# Nanobody substitutions against RNA polymerase subunit sigma-24

The target was RNA polymerase subunit sigma-24 from Methylocystaceae, possibly a single domain of it.

Target sequence: MGKPDDFAETLERLTPGLRRYARALLAGADNERADELAQTALQTTADEAHGETSALDPRVDLYIALTNAAQRLLRAAPAHRPSLRQPAIMHRLADLALEERETLLLVALEGFTYDEVARITRTDRPVVMMRLMRARSALTALDRRPTPDAGRRPGPHLRLVK

Starting nanobody, numbered sequentially along the chain: QVQLQESGGGLVQAGGSLTLSCAVSGLNISDYTIGWFRQAPGKEREFVAAILVRLGITYYTDSVKGRFTISRDNAKNTVFLQMNSLKPEDTAVYYCAALTSSRWRSYFRPEKYDYWGQGTQVTVSS

The two are predicted to dock like this:
């Protein structure tokens, strides 16, 4: 074996981003659980690679495994609220529906394309765009004051980014 | 020069627990899959558990799932097998072994492992 930048090294390089995503999905409320999700995703991805003999897109596959594990965990045992020491963004993330939170984080934090997010969340591109719009709208509504003539923007204009 | 040394075996009553250790010198376990195998009298050596050390990915044979836990301590270059709820059928000599991590898919095949310990006896009485 002359190629040590193989599967195990690839997953190791991806682990910091995976942990960041897991911690953000739990809104910083339980970093121990988030690290367990990341470990579960590593285990699942390795098991699938072992059984299939092909590794198509390890980053996307890894984030699929994490997103699925997080959905199962949070539906069985919802996460605690972030502590008061956590930044305001973590409290706002905790208020989002899980699918919207996943979509926002995968695009804005992890830098996936809309097509990649569609694969990770097992949907299609229009649903991704709808969830992202809803996530941004929900975050803007949480910040919004009742002053109608000066609405702070929903999602930045550069998005179009997008 | 590579040496794997098992310890922690002994006699224990059914339902009890033991922790086996595999102290490794001459290689960095982070570059390896470390496996535990066992051999009962008159039987072939069989796979028990393995850990791909760098990632902490673990595998277990079905008869030990939920009872045994494999773990590592990279600073001590050591792998552990925590054995709970022991049964008389777990009676065997337990061996640790090292497989280069690039061949991790062969974790259950003893003939693929490059380095072996001398073994430690585990005896579970009724």
């Amino acid at each position: 074996m002359g190629k040590p930048d193989d599967f195990a090294e690839t997953l190791e390089r991806l682990t910091p981003g995976l942990r960041r995503y897991a911690r953000a999905l739990l809104a910083g409320a339980d970093n121990e659980r988030a690290d367990e999700l990341a470990q579960t995703a590593l285990q699942t991805t390795a098991d699938e690679a072992h059984g299939e003999t092909s590794a198509l897109d390890p980053r996307v596959d890894l984030y699929i495994a994490l997103t699925n594990a997080a959905q199962r965990l949070l539906r069985a045992a919802p996460a605690h609220r972030p502590s008061l020491r956590q930044p305001a963004i973590m409290h706002r993330l905790a208020d989002l529906a899980l699918e919207e939170r996943e979509t926002l984080l995968l695009v804005a934090l992890e830098g996936f394309t809309y097509d990649e997010v569609a694969r990770i969340t097992r949907t299609d591109r229009p649903v991704v765009m709808m969830r992202l719009m809803r996530a941004r709208s929900a975050l803007t509504a949480l910040d919004r004051r009742p002053t109608p003539d000066a609405g702070r923007r929903p999602g930045p204009h550069l998005r179009l980014v997008k | 020069q590579v040496q794997l040394q098992e310890s922690g075996g002994g006699l224990v009553q059914a339902g009890g627990s033991l922790t086996l250790s595999c102290a490794v010198s001459g290689l960095n376990i982070s570059d390896y899959t470390i496996g535990w195998f066992r051999q009962a009298p008159g039987k072939e050596r069989e796979f028990v558990a393995a850990i791909l050390v760098r990632l902490g990915i673990t595998y277990y044979t079905d008869s030990v799932k939920g009872r045994f836990t494999i773990s590592r301590d990279n600073a001590k270059n050591t792998v552990f097998l925590q054995m709970n709820s022991l049964k008389p059928e777990d009676t065997a000599v337990y061996y640790c072994a090292a497989l280069t991590s690039s061949r991790w898919r062969s974790y259950f095949r003893p003939e693929k492992y490059d380095y072996w310990g001398q073994g430690t006896q585990v005896t579970v009485s009724s």

All structures were computed rather than measured, so every effect on binding is a prediction.

## Isoleucine 57 to lysine

The first candidate changed the binder's isoleucine 57, which lay in CDR2 against target Leu42, Gln43 and Ala46, to lysine. The modelled interface deteriorated sharply, and no reliable pose emerged. A charged side chain probably suited this largely nonpolar helical patch poorly.

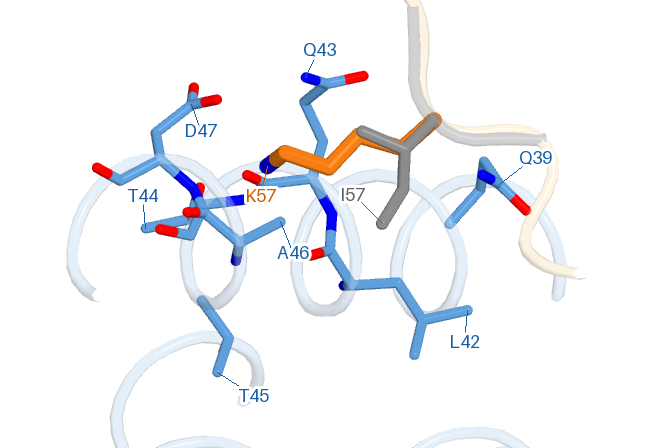
Isoleucine 57 to lysine, overlaid on the parent pose near target Leu42, Gln43 and Ala46, with the old side chain gray, the new one orange and target residues blue. Here and below, any dashes link polar atoms that lie close in one sampled model; the discussion ignores those that don't recur across predictions.

## Leucine 55 to phenylalanine

CDR2 leucine 55, which touched target Ala8, Leu11 and Glu12 and made a backbone hydrogen bond to Gln39, was changed to phenylalanine. The modelled interface deteriorated. The binder could not be placed with confidence, perhaps because the rigid ring fitted this helix less well than leucine.

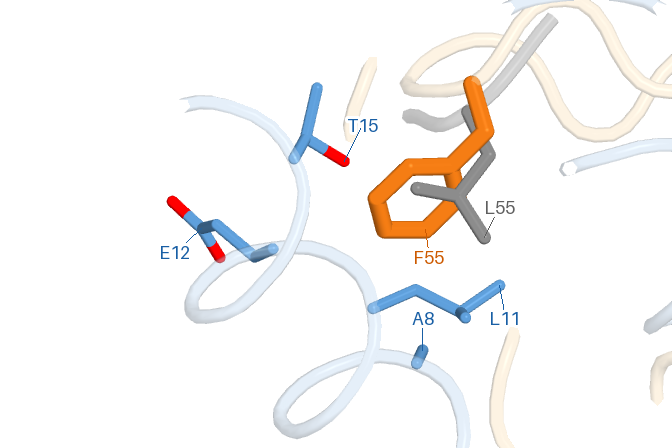
Leucine 55 to phenylalanine, beside target Ala8, Leu11 and Glu12.

## Leucine 55 to aspartate

The same leucine was changed to aspartate. This also gave a poorer modelled interface and an uncertain pose. The substitution removed hydrophobic surface and would have put a negative charge near target Glu12, both plausible costs.

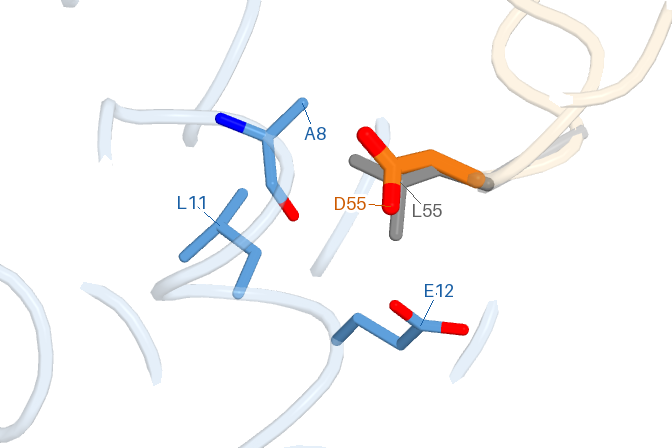
Leucine 55 to aspartate, overlaid on the parent pose near target Ala8, Leu11 and Glu12.

## Arginine 54 to serine

CDR2 arginine 54, which leaned against target Glu12 and formed a salt bridge with it, was changed to serine. The modelled interface improved, and this candidate became the parent sequence. Ser54 still touched Glu12 and hydrogen-bonded to it. A short hydroxyl side chain may have satisfied the carboxylate without the cost of ordering a long, flexible one.

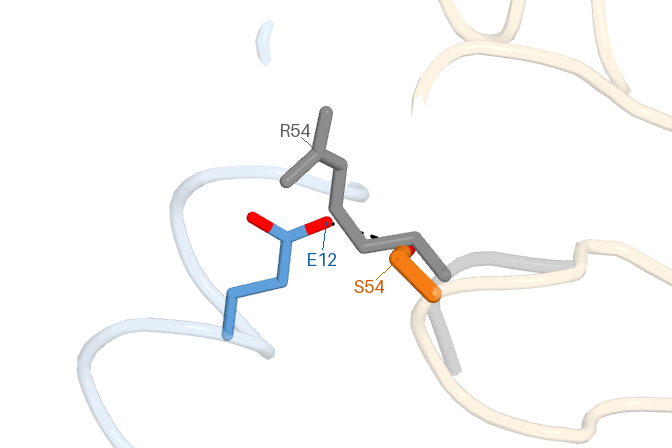
Arginine 54 to serine, beside target Glu12.

## Isoleucine 57 to valine and tyrosine 107 to arginine

This candidate combined isoleucine 57 to valine, on the target's Leu42, Gln43 and Ala46 patch, with tyrosine 107 to arginine, at a CDR3 position touching target His50. The modelled interface was essentially unchanged, and the parent sequence was retained.

Val57 kept the same partners, while Arg107 hydrogen-bonded to the target's Ala49 backbone. Binder Trp104 traded its His50 contact for a hydrogen bond to the Ala46 backbone, and binder Arg105 met Ala49. Gains and losses may have balanced.

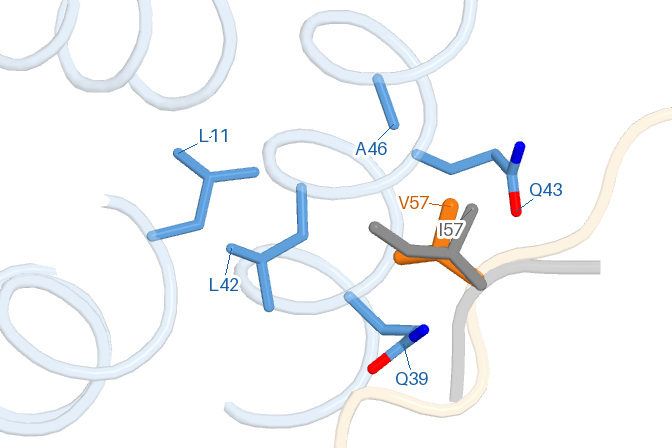
Isoleucine 57 to valine, near target Leu42, Gln43 and Ala46.

## Isoleucine 57 to valine alone

Isoleucine 57 to valine was then tested by itself on that patch. The modelled interface held roughly steady, and the substitution was not kept. Val57 touched target Gln43 and Ala46 but no longer Leu42, while binder Tyr59 gained a hydrogen bond to target Asp47, possibly compensating.

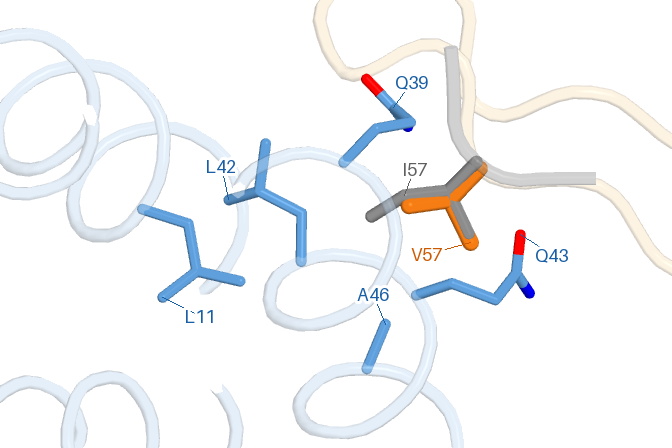
Isoleucine 57 to valine, with target Leu42, Gln43 and Ala46.

## Leucine 52 to isoleucine and isoleucine 57 to phenylalanine

In CDR2, leucine 52, which grazed target Ala8, was changed to isoleucine, and isoleucine 57, facing target Leu42, Gln43 and Ala46, to phenylalanine. A large deterioration of the modelled interface followed, leaving no dependable pose. The ring may have crowded the helix, but the two substitutions could not be separated.

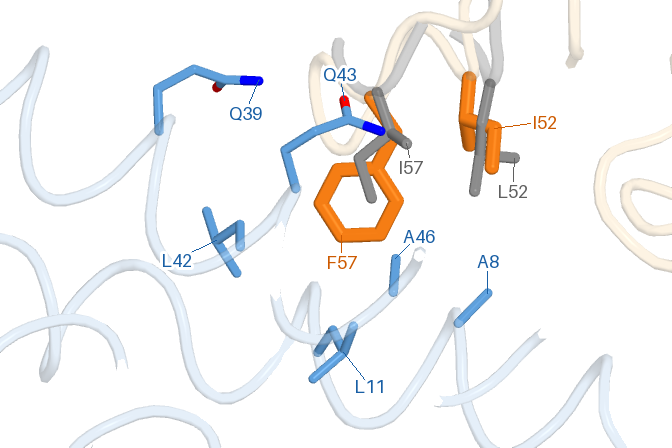
Leucine 52 to isoleucine and isoleucine 57 to phenylalanine, near target Ala8, Leu42, Gln43 and Ala46.

## Tyrosine 59 to threonine

CDR2 tyrosine 59, which only brushed target Gln43, Ala46 and Asp47 in the parent sequence, was changed to threonine. The modelled interface improved, and the substitution was carried forward.

Thr59 made no persistent target contact. Binder Arg105 reached target Asp5, while Ser54 lost its packing against target Glu12 and Trp104 against His50. Removing a bulky, poorly engaged ring may have let the binder settle differently.

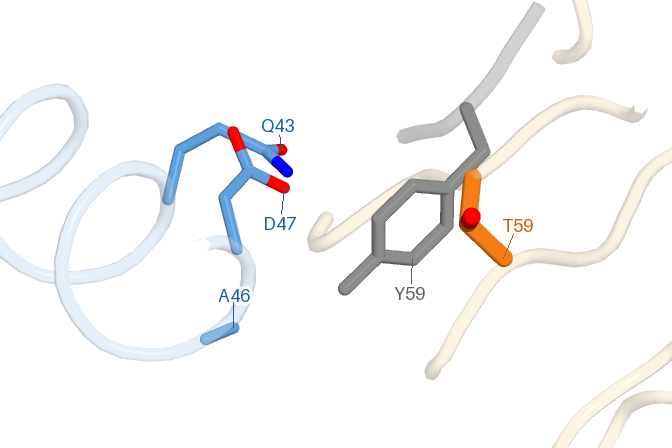
Tyrosine 59 to threonine, near target Gln43, Ala46 and Asp47.

## Serine 54 to histidine

Binder serine 54, hydrogen-bonded to target Glu12, was changed to histidine. The modelled interface deteriorated, so serine stayed. His54 kept the bond and added packing against Glu12, so the contacts did not explain the decline. Together with arginine, it suggested a preference for a small residue here.

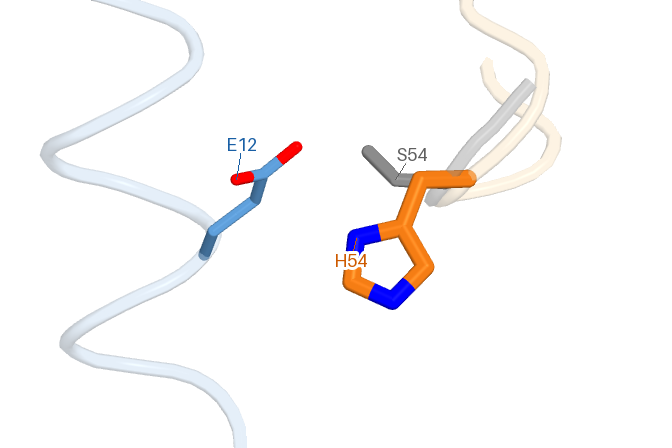
Serine 54 to histidine, beside target Glu12.

## Threonine 100 to serine and aspartate 114 to alanine

Threonine 100 to serine and aspartate 114 to alanine altered two CDR3 residues with no lasting target contact. Together they improved the modelled interface, and both entered the parent sequence. Neither new residue engaged the target, but binder Arg103 gained a hydrogen bond to the backbone of target Gly2. An indirect effect on loop shape was plausible, though it could not be assigned to either substitution.

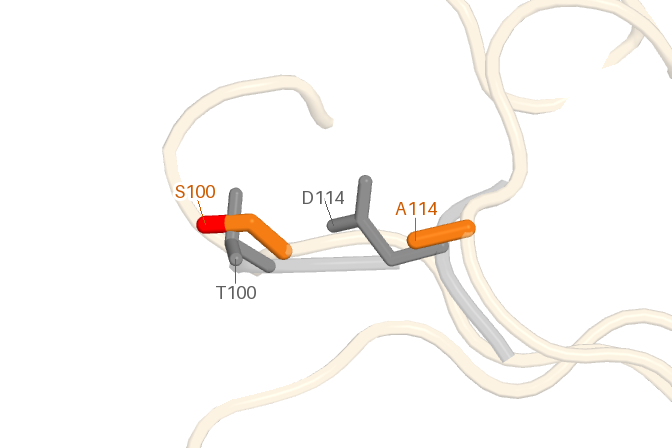
Threonine 100 to serine and aspartate 114 to alanine, with no target residue close enough to be drawn.

## Tyrosine 107 to tryptophan

Binder tyrosine 107, which both rested against target His50 and hydrogen-bonded to it, was changed to tryptophan. The result was a poorer modelled interface, and tyrosine was retained. Trp107 kept the packing without the hydrogen bond, and binder Arg103 lost its bond to target Gly2. The larger ring probably could not reproduce the hydroxyl's polar contact.

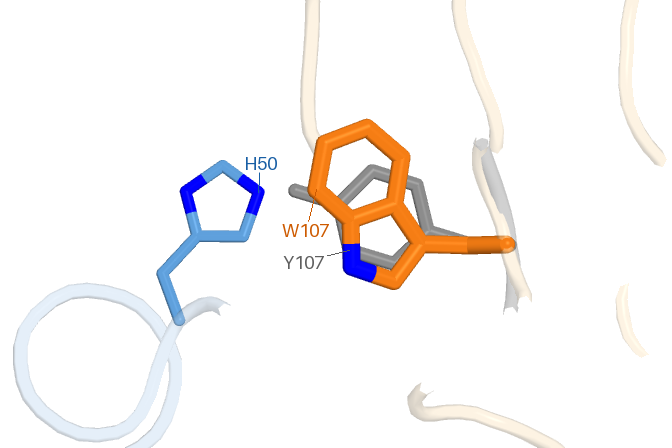
Tyrosine 107 to tryptophan, beside target His50.

## Threonine 59 to tyrosine

Binder threonine 59, now in marginal contact with target His50, was changed back to tyrosine. The modelled interface deteriorated markedly, and the reversal was dropped.

Tyr59 again only skimmed target Gln43, Ala46 and Asp47. Binder Ile57 gained contact with Gln43, but Leu52 left target Ala8, Thr58 lost a hydrogen bond to Gln43, and Ser102 lost its backbone bond to target Asp5. The ring appeared to disturb both binding loops.

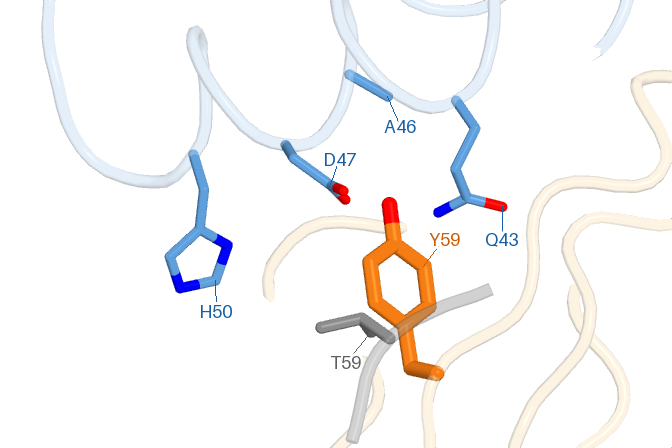
Threonine 59 to tyrosine, near target Gln43, Ala46, Asp47 and His50.

## Isoleucine 57 to valine with the updated parent sequence

Binder isoleucine 57, now touching target Leu42 and Ala46, was again changed to valine. This time the modelled interface deteriorated greatly. Val57 touched both residues and Gln43, while binder Trp104 lost its backbone hydrogen bond to target Asp5. The intervening substitutions may have produced a fit less tolerant of a shorter side chain.

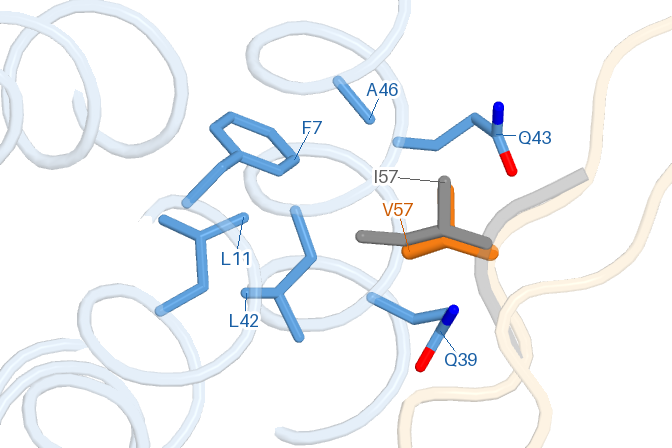
Isoleucine 57 to valine, near target Phe7, Leu42, Gln43 and Ala46.

## Arginine 103 to threonine

CDR3 arginine 103, which lay against target Met1 and hydrogen-bonded to the Gly2 backbone, was changed to threonine. A steep decline in the modelled interface ruled this candidate out. Thr103 only grazed target Asp5, and hydrogen bonds from binder Thr58 to Gln43 and Ser102 to Asp5 disappeared. Threonine was probably too short to hold the target's N-terminus.

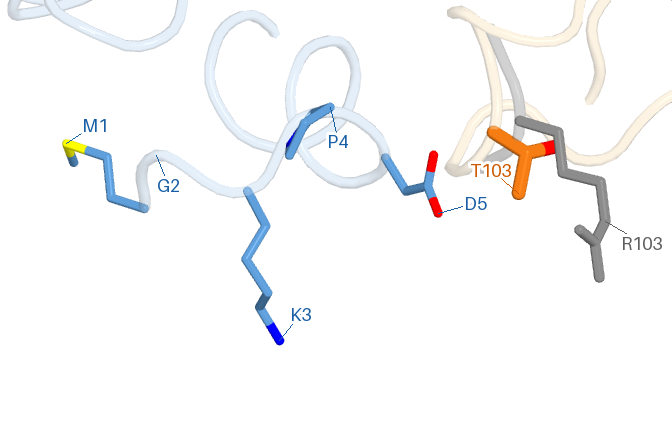
Arginine 103 to threonine, near target Met1, Gly2 and Asp5.

## Isoleucine 57 to leucine

Isoleucine 57 to leucine placed an isomer at the binder position facing target Leu42 and Ala46. The modelled interface deteriorated substantially, and isoleucine stayed. Leu57 kept both contacts and added Gln43, which did not account for the result. Isoleucine's particular branching and length may have mattered.

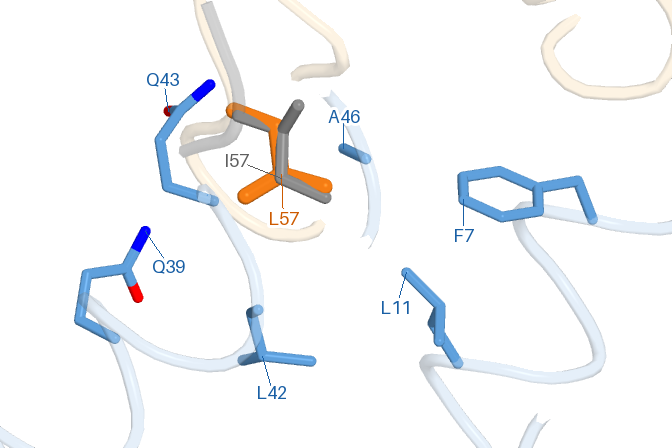
Isoleucine 57 to leucine, near target Leu42, Gln43 and Ala46.

## Arginine 103 to isoleucine and tyrosine 107 to alanine

This candidate paired arginine 103 to isoleucine, at the contact with target Met1 and Gly2, with tyrosine 107 to alanine, at the contact with target His50. The modelled interface was much poorer. Ile103 touched target Asp5 instead, Ala107 had no stable partner, and binder Ser102 lost its backbone bond to Asp5. Either lost anchor, or both, could have been responsible.

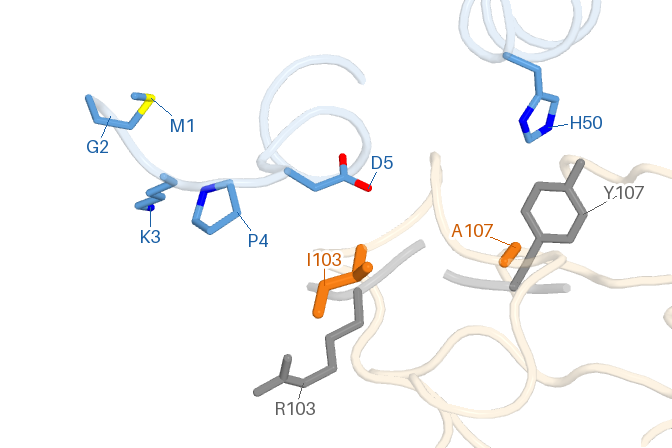
Arginine 103 to isoleucine and tyrosine 107 to alanine, near target Met1, Gly2, Asp5 and His50.

## Arginine 105 to methionine

CDR3 arginine 105, which touched target Asp5 and Phe7 and made a backbone hydrogen bond to Asp5, was changed to methionine. The modelled interface deteriorated severely, with no trustworthy pose, and the parent sequence stood. Methionine offered similar nonpolar reach, so the loss of positive charge near Asp5 was a possible cause.

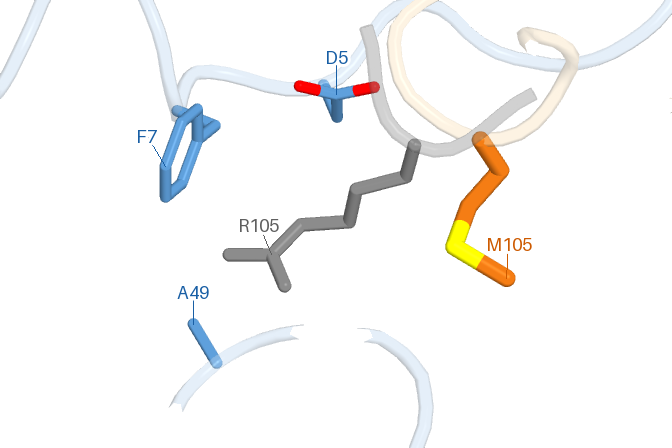
Arginine 105 to methionine, overlaid on the parent pose near target Asp5, Phe7 and Ala49.

## Final design and target preferences

The best design carried arginine 54 to serine, tyrosine 59 to threonine, threonine 100 to serine and aspartate 114 to alanine. Its modelled interface was far better than the starting one, although predicted with only moderate confidence.

Final sequence: QVQLQESGGGLVQAGGSLTLSCAVSGLNISDYTIGWFRQAPGKEREFVAAILVSLGITTYTDSVKGRFTISRDNAKNTVFLQMNSLKPEDTAVYYCAALSSSRWRSYFRPEKYAYWGQGTQVTVSS

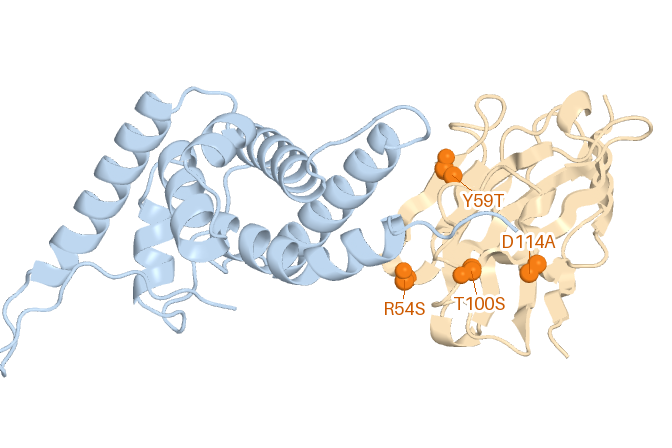
The final complex, with the target pale blue, the binder pale orange and side chains that differ from the start as orange spheres.

In CDR2, the predictions favored closely fitted aliphatic side chains: Leu55 against target Leu11 and Glu12, and Ile57 against Leu42 and Ala46, with Leu52 beside Phe7 and Ala8. Small hydroxyl residues were preferred at binder position 54, bonding to target Glu12, and at 59, on the periphery. The backbones of binder residues 55, 56 and 58 bonded to target Gln39 or Gln43.

In CDR3, the predictions favored Arg103 reaching target Met1 and Gly2, Arg105 beside Asp5 and Phe7, and Tyr107 bonding to His50. Binder Trp104 also touched Phe7, the backbones of residues 102, 104 and 105 held Asp5, and Ser100 with Ala114 appeared to help indirectly.

The predictions disfavored charge at binder positions 55 and 57, aromatic rings at 54, 55 and 59, tryptophan at 107, and the tested replacements of Arg103 and Arg105. With the final loop sequences, even valine or leucine at 57 was predicted to be costly.